Substitutions in a nanobody modelled against ribosomal silencing factor RsfS

The target was ribosomal silencing factor RsfS, with the sequence: MHIDALKTLVLDALEELKARDIAVLDVSRLTSVTDLMVVASGTSNRHLAALSDKVIQAAKEQGVPPLGVEGEAGADWVLVDLGDLVVHIMLPETRELYDLERLWADLPTDGVALEEEAHGAS

The starting binder was a nanobody, numbered sequentially along the chain: QVQLVESGGGLVQSGDSLRLSCTASGRSISSFITGWYRQAPGKRRELVADIFPEGNINYADSVKGRFTISRDNTKDTVYLQMNSLKPEDTAVYYCNALRFTSPEPYWGKGTQVTVSS

Predicted structure:
Amino acid sequence: MHIDALKTLVLDALEELKARDIAVLDVSRLTSVTDLMVVASGTSNRHLAALSDKVIQAAKEQGVPPLGVEGEAGADWVLVDLGDLVVHIMLPETRELYDLERLWADLPTDGVALEEEAHGAS
Amino acid sequence: QVQLVESGGGLVQSGDSLRLSCTASGRSISSFITGWYRQAPGKRRELVADIFPEGNINYADSVKGRFTISRDNTKDTVYLQMNSLKPEDTAVYYCNALRFTSPEPYWGKGTQVTVSS
């Protein structure tokens, strides 16, 4: 399955069950393990489980069985590994602690305007 | 299982330096995001600095230019050099290791850093 189709499948599943603050992040420059990271919040441990189950079922229906699923019922952080895309579903406090989104806050853009970014970035 | 053991904490004066060390045992940390968090009394734990397997480094804004993180994969050890220490840096410092693709973080027991004015 093409990565854009996989992304859309995951986003649709998360939105259907009302995941919050969905972010899609290109991590291919940070690691060779995966290309995209999707981060979303749920409102309770049960909501995390429901969101992960929806993603898993949607992926299976499209012939992309997960390579791994981490996080038990009652977990505050659940991960679904789809190979080229990894989904993190977290309670807001856990998401804030690890702040995975910082990973691309310091990524350089292409070489355009490097001088301005150096002055504005810390 | 990974066990993380911190050392190097202590009581110092404002403007002093300290170097924290965190040594891992059980398995190599070369594939982990490793780093340091801190928690002052009555505050939530916050990231100080971390380093990715590929070498990318992040710092909290409050420590940029003063703290330096480094890693020695042959010793499974991560270091935090803390210069120009301020009373606001007073906290328990925790070593952390996690994988980007696994929600299985490991934590050390912490080492106290106290900076008097």
């Amino acid at each position: 399955m093409h990565i854009d189709a996989l992304k859309t499948l995951v986003l649709d599943a998360l939105e259907e069950l009302k995941a919050r603050d969905i972010a899609v992040l290109d991590v291919s420059r940070l690691t060779s393990v995966t290309d995209l990271m999707v981060v979303a919040s749920g409102t309770s441990n049960r909501h995390l489980a429901a969101l992960s189950d929806k993603v898993i079922q949607a992926a299976k229906e499209q012939g992309v069985p997960p390579l791994g699923v981490e996080g038990e019922a009652g977990a505050d952080w659940v991960l679904v590994d789809l190979g080229d895309l990894v989904v993190h579903i977290m309670l807001p406090e856990t998401r804030e602690l690890y702040d995975l989104e910082r990973l691309w806050a310091d990524l350089p853009t292409d070489g355009v305007a490097l001088e301005e970014e150096a002055h504005g970035a810390s | 299982q990974v066990q993380l053991v911190e050392s190097g904490g202590g009581l110092v004066q404002s403007g002093d330096s300290l170097r924290l060390s965190c040594t891992a045992s059980g398995r190599s940390i070369s594939s982990f995001i490793t780093g340091w968090y801190r928690q002052a009394p009555g505050k939530r734990r916050e990231l100080v600095a971390d380093i990715f397997p590929e070498g990318n480094i992040n710092y909290a804004d409050s420590v940029k230019g003063r703290f330096t993180i480094s890693r020695d994969n042959t010793k499974d050890t991560v270091y935090l050099q803390m210069n120009s220490l301020k009373p606001e840096d007073t906290a328990v410092y925790y070593c952390n290791a996690l994988r980007f693709t696994s929600p299985e973080p490991y934590w050390g027991k912490g080492t106290q850093v106290t900076v008097s004015s």

All structures and binding outcomes here were computational predictions, and none came from an assay.

The first variant carried P105Y in the binder's CDR3. The starting design had no reliable placement on the target, so no contacts could be assigned to the proline. The ranking was essentially unchanged. With tyrosine the placement remained uncertain, and the starting design stayed on as the parent, the best design so far and the basis for the next variant.

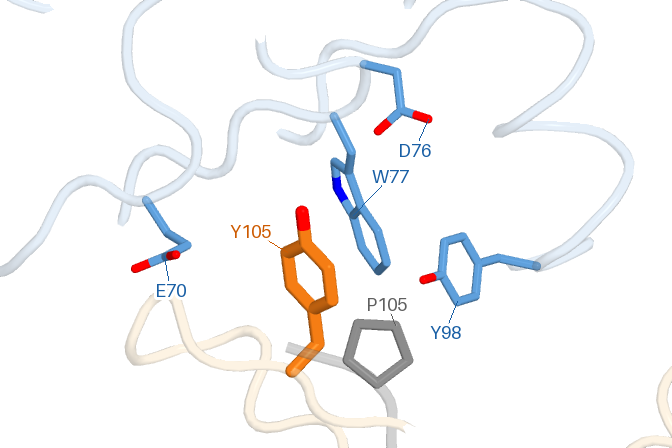
Binder substitution P105Y near target E70, D76, W77 and Y98, with the old side chain in gray, the new one in orange and target residues in blue. Here and below, any dashes link polar atoms that lie close in one sampled model; the discussion ignores those that don't recur across predictions.

The next variant combined F52W in CDR2 with N96V in CDR3, two positions with no dependable contacts in the parent. It ranked lower and was discarded. Its binding mode was also unresolved, so neither the larger ring nor the loss of the polar amide could be singled out as the cause.

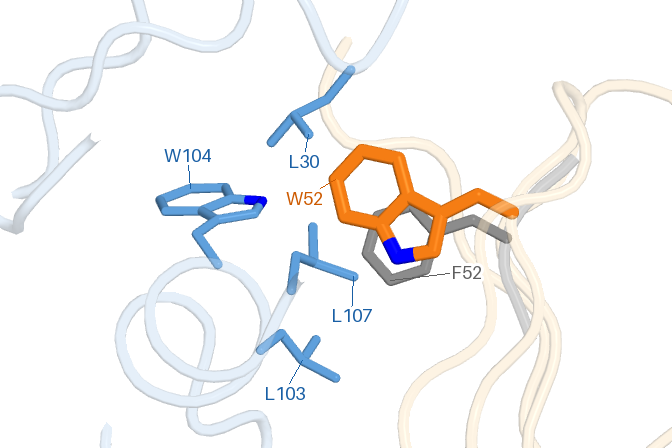
Binder substitution F52W with target L30, L103, W104 and L107.

P103A replaced another CDR3 proline whose partners were unknown. Predicted affinity rose sharply, and this variant became the parent. The nanobody now adopted a well-defined pose, in which A103 lay against target W77 and formed a backbone hydrogen bond to target E70. Proline restricts the backbone and lacks an amide hydrogen, so alanine may have both let the loop settle and supplied a missing hydrogen-bond donor.

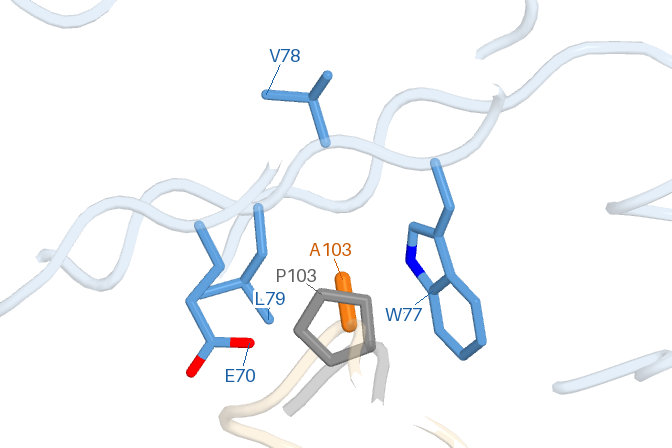
Binder substitution P103A with target E70, W77, V78 and L79.

In this parent, the ring of binder F100 in CDR3 rested against target T31 and M37, while its backbone hydrogen-bonded to target H88. The F100A variant was predicted to bind worse and was not kept. Alanine preserved the backbone bond and contacted target W104, but no longer reached T31 or M37. A methyl group was probably too small to fill this largely nonpolar site.

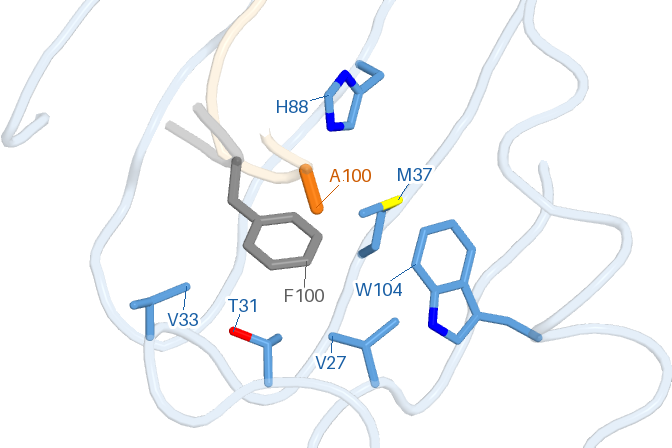
Binder substitution F100A among target T31, V33, M37, H88 and W104.

A103L enlarged the binder alanine that contacted target W77 and bonded through its backbone to target E70. Predicted affinity fell steeply, and alanine was retained. The leucine variant could not be placed with confidence. Since leucine has the same backbone amide as alanine, the likely problem was bulk, with little room for a branched side chain beside the target's tryptophan.

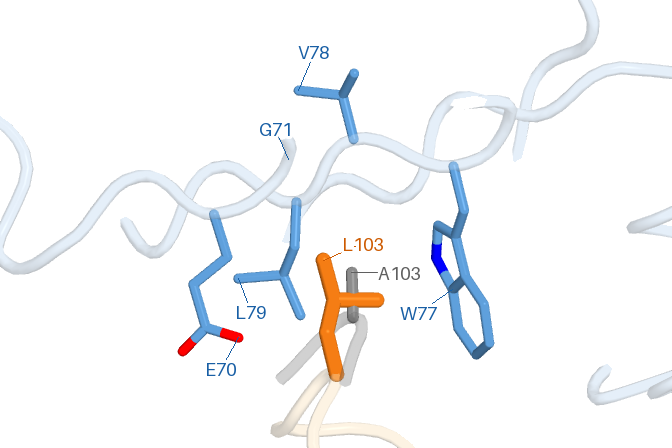
Binder substitution A103L with target E70, G71, W77, V78 and L79.

E54G and S102D were then made together. Binder E54, in CDR2, had contacted target L30 and T31 and hydrogen-bonded to the backbone of target S32, while binder S102, in CDR3, had hydrogen-bonded to target E70. The variant ranked far below the parent and was dropped. Glycine made no consistent contact, and aspartate put a negative charge next to that of E70. Trading a hydrogen bond for repulsion was a plausible cause, although its effect could not be separated from that of the glycine.

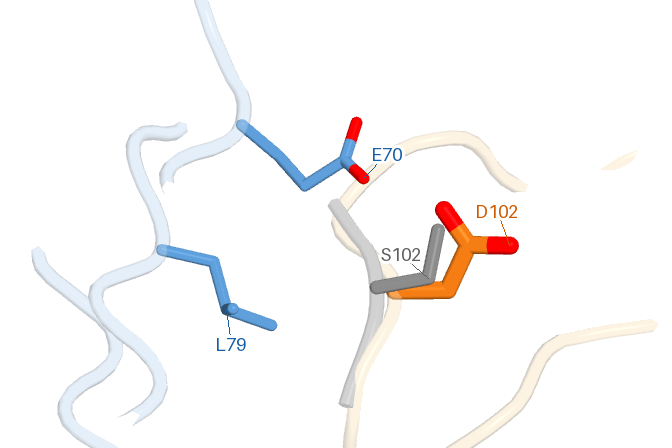
Binder substitution S102D with target E70 and L79.

Binder T101, in CDR3, only grazed target V33, E70, L79, D81 and V86. With T101V, which exchanged its hydroxyl for a methyl group, predicted affinity fell, so threonine stayed. Valine brushed the same residues, and the contacts did not explain the loss. A hydroxyl may have been better suited to surroundings that included acidic side chains.

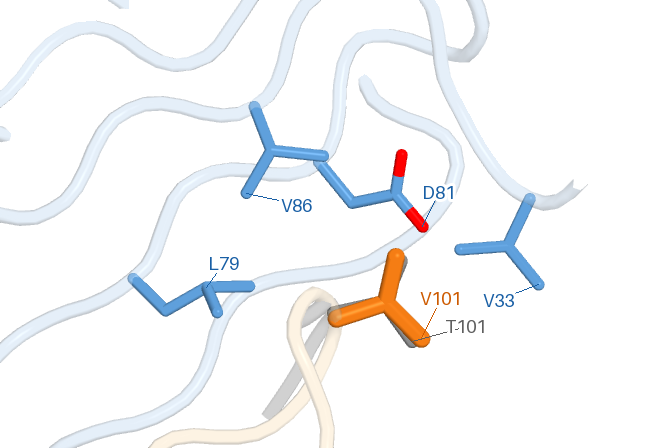
Binder substitution T101V with target V33, L79, D81 and V86.

F100N put a small polar amide at the binder position that engaged target T31 and M37 through its ring and target H88 through its backbone. This variant was predicted to bind much worse, leaving the parent unchanged. The complex no longer had a well-defined arrangement. Like alanine, asparagine gave up the ring, and the added cost of burying polar atoms in a nonpolar site may explain why it fared even worse.

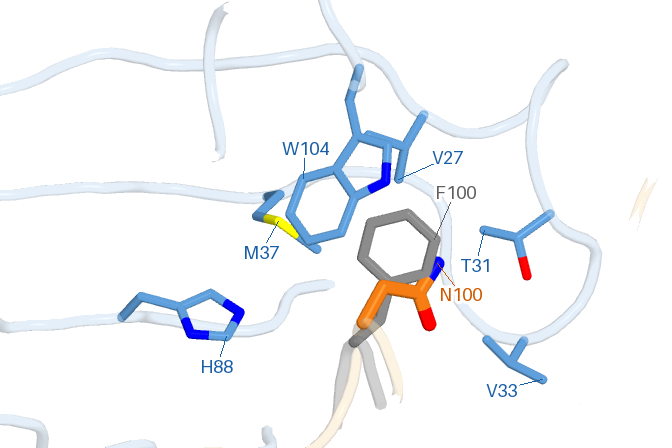
Binder substitution F100N among target T31, V33, M37, H88 and W104.

S102T added a methyl group to the binder serine that hydrogen-bonded to target E70. The variant ranked lower and was set aside. Threonine touched E70 but did not form the bond, despite having a hydroxyl of its own. Its branching probably prevented that group from pointing toward the carboxylate.

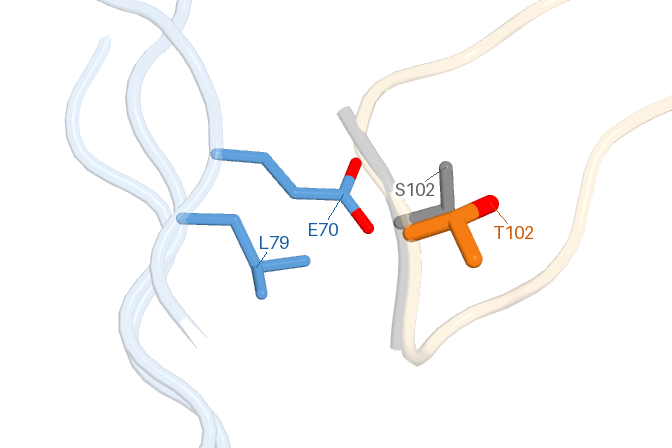
Binder substitution S102T with target E70 and L79.

L98A shortened a CDR3 leucine that lay against the ring of target Y98. A large fall in predicted affinity followed, and leucine was kept. With alanine, the nanobody had no dependable position on the target, suggesting that this hydrophobic contact helped anchor the loop or hold it in shape.

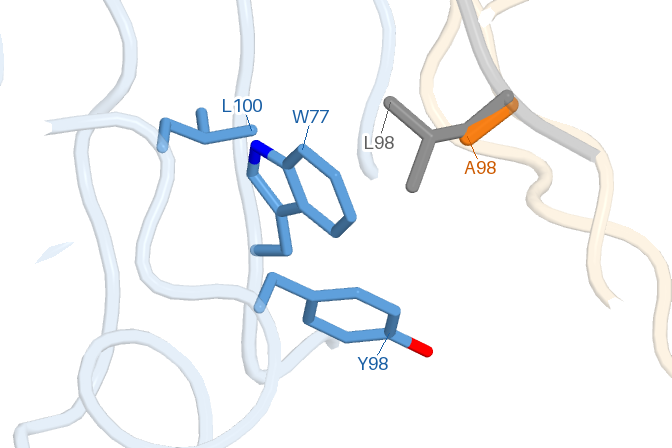
Binder substitution L98A, laid onto the parent's pose, with target W77, Y98 and L100.

Y59A removed an aromatic side chain from CDR2 that had no persistent contact with the target. The variant ranked about level with the parent and was not adopted. Alanine made no lasting contact either, so the ring appeared to contribute little to the modelled interface.

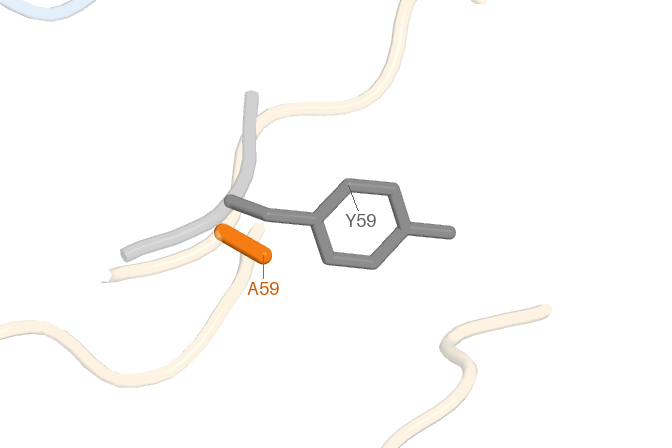
Binder substitution Y59A, with no target residue close enough to be drawn.

D50R reversed the charge of another CDR2 residue that lacked a stable partner on the target. Predicted affinity rose, and the substitution joined P103A in the parent. Arginine hydrogen-bonded to the backbone of target Y98 and D99, at the end of a helix. Its length and its donor groups probably gave it access to carbonyl oxygens that a short, acidic aspartate could not use. The gain came even though binder K64 now lay near the similarly charged target R102.

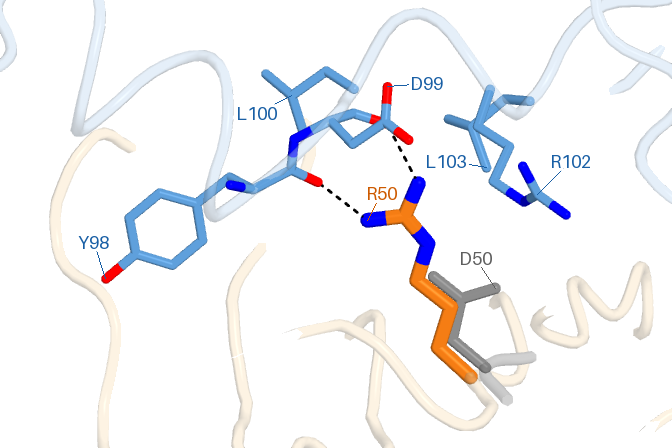
Binder substitution D50R with target Y98, D99, L100, R102 and L103.

F52Q and E54K were introduced together in CDR2, where F52 had contacted target L103 and E54 had contacted target L30 and T31. The variant was predicted to bind better, and both substitutions were carried forward. Glutamine lay against target L103 and W104, hydrogen-bonding to W104 and to the backbone of L103, whereas lysine found no regular partner. Binder I33 and R50 also gained contact with target L103, and binder N56 bonded to its backbone, although binder N58 lost its packing against target R102. A closer fit around L103, with glutamine supplying both packing and polar bonds, was a reasonable explanation, but neither substitution was tested alone.

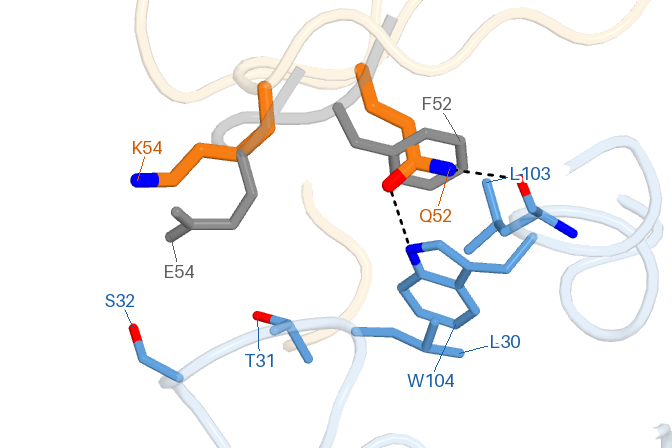
Binder substitutions F52Q and E54K with target L30, T31, S32, L103 and W104.

R50D restored the original aspartate in this new background, replacing the binder arginine that bonded to the backbone of target Y98 and D99 and leaned on target L103. The variant ranked lower, so arginine remained. Aspartate scarcely reached L103. In addition, binder Q52 lost its packing against L103 and its bond to target W104, and binder N56 lost its bond to the L103 backbone. Arginine thus seemed to support neighbouring CDR2 contacts as well as making its own.

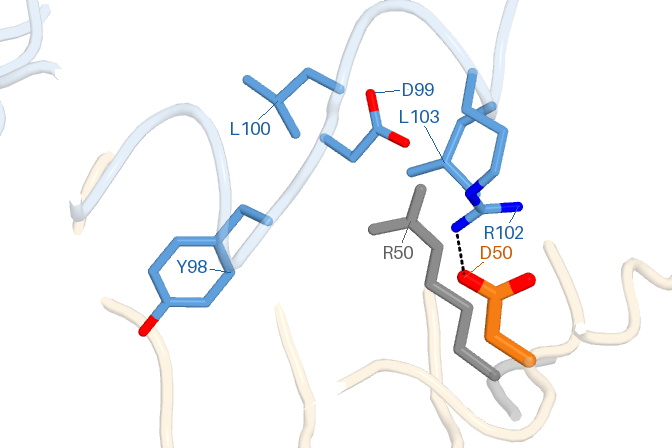
Binder substitution R50D with target Y98, D99, L100, R102 and L103.

Another variant paired I33R in CDR1 with F100W in CDR3. Binder I33 had contacted target L103, and F100 by now sat among target T31, V33, T34, M37, L103 and W104, with its backbone bonded to target H88. Predicted affinity fell substantially, and neither substitution was kept. Arginine bonded to the backbone of target Y98, and tryptophan retained the phenylalanine's contacts except T31, but the nanobody shifted on the target. Binder L98 gained contact with target W77, while the salt bridge from binder R44 to target E96, the packing of binder R45 against target L97 and the bond from binder R50 to the target D99 backbone all disappeared. Either larger side chain, or both, could have displaced the binder.

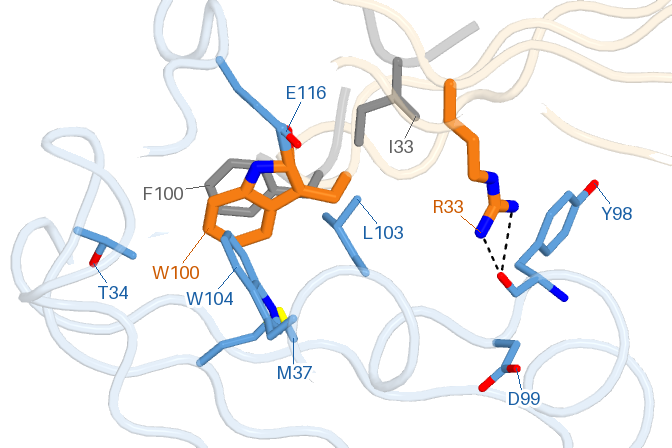
Binder substitutions I33R and F100W with target T34, M37, Y98, D99, L103 and W104.

F100Y added only a hydroxyl to the same binder ring, whose neighbours included target T31, M37, L103 and W104. Predicted affinity held roughly steady, and the parent kept phenylalanine. Tyrosine contacted target L30, T31, M37 and L103 and preserved the backbone bond to target H88. Binder K54, N58 and T101 gained packing against target L30, R102 and T34, respectively, while the hydrogen bonds from binder Q52 to target W104 and from binder N56 to the target L103 backbone were lost. The site apparently accepted either six-membered ring, with gains and losses about balanced.

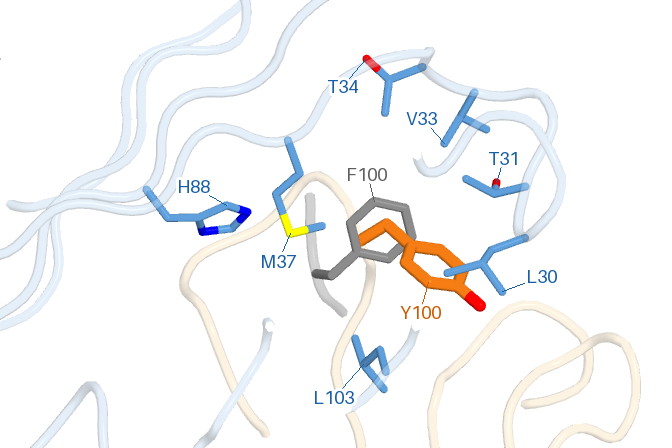
Binder substitution F100Y among target L30, T31, M37, H88 and L103.

P105S replaced the CDR3 proline that rested against target W77 and Y98. The variant ranked about the same as the parent, which was retained. Serine both touched and hydrogen-bonded to Y98. Binder L98 and F100 gained contact with W77, but F100 lost contact with target T34 and exchanged its backbone bond to target H88 for packing, and binder S102 lost its bond to target E70. The loop seemed to have rearranged into a comparably favorable fit.

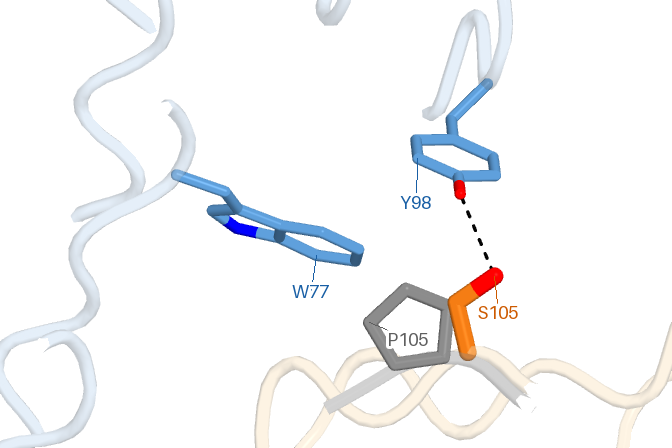
Binder substitution P105S with target W77 and Y98.

I57K placed a positive charge at a CDR2 position that had only marginal contact with target D106. The variant was predicted to bind worse and was discarded. Lysine formed no salt bridge with D106, nor any other stable contact, so the contacts offered little explanation. The branched isoleucine may have helped maintain the local shape of the binder.

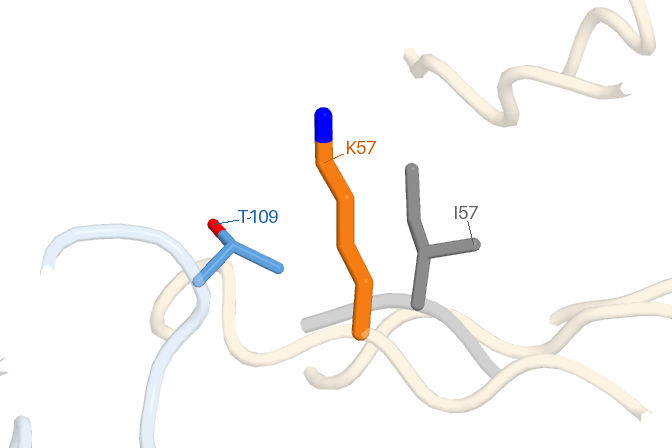
Binder substitution I57K with target T109.

The best design overall carried D50R, F52Q, E54K and P103A. It ranked far higher than the starting nanobody and had a confidently predicted interface. Its sequence was: QVQLVESGGGLVQSGDSLRLSCTASGRSISSFITGWYRQAPGKRRELVARIQPKGNINYADSVKGRFTISRDNTKDTVYLQMNSLKPEDTAVYYCNALRFTSAEPYWGKGTQVTVSS

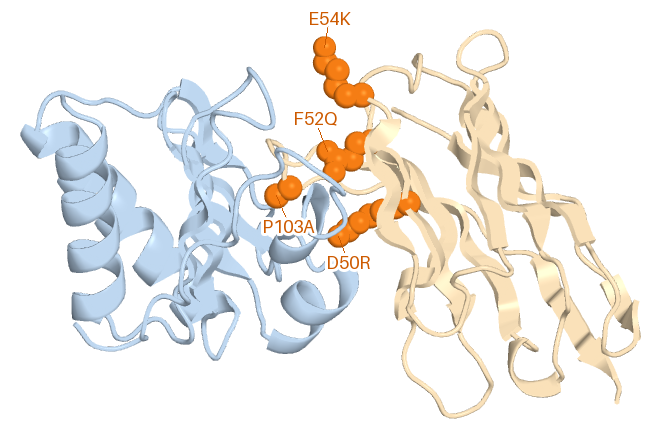
The whole final complex, with the target in pale blue, the binder in pale orange and the side chains that differ from the starting design as orange spheres.

Taken together, the predictions favored a CDR3 fitted closely to RsfS. At binder position 103 they favored alanine, small enough to sit against target W77 and able to bond through its backbone to target E70, with serine at 102 bonding to the same glutamate and threonine preferred to valine at 101. Hydrophobic anchoring appeared to come from binder L98 against target Y98, and from phenylalanine or tyrosine at binder position 100 in the site lined by target T31, M37 and L103. Binder positions 59 and 105 were more permissive, tolerating alanine and serine, respectively.

In CDR2, the predictions favored side chains able to hydrogen-bond to the target backbone between Y98 and L103: arginine at binder position 50 and, when tested together with K54, glutamine at 52. Binder I33 and N56 added contacts around target L103. The framework extended the modelled interface, with binder Y37 and R45 against target L97, binder R44 paired with target E96 and binder W107 against target Y98, although these framework positions were never varied. The predictions disfavored proline or leucine at binder position 103, shortening of L98, small side chains at 100, threonine at 102 and lysine at 57. They also disfavored an acidic residue beside target E70 and added bulk at binder positions 33 and 100, though both of these cautions rested on paired substitutions.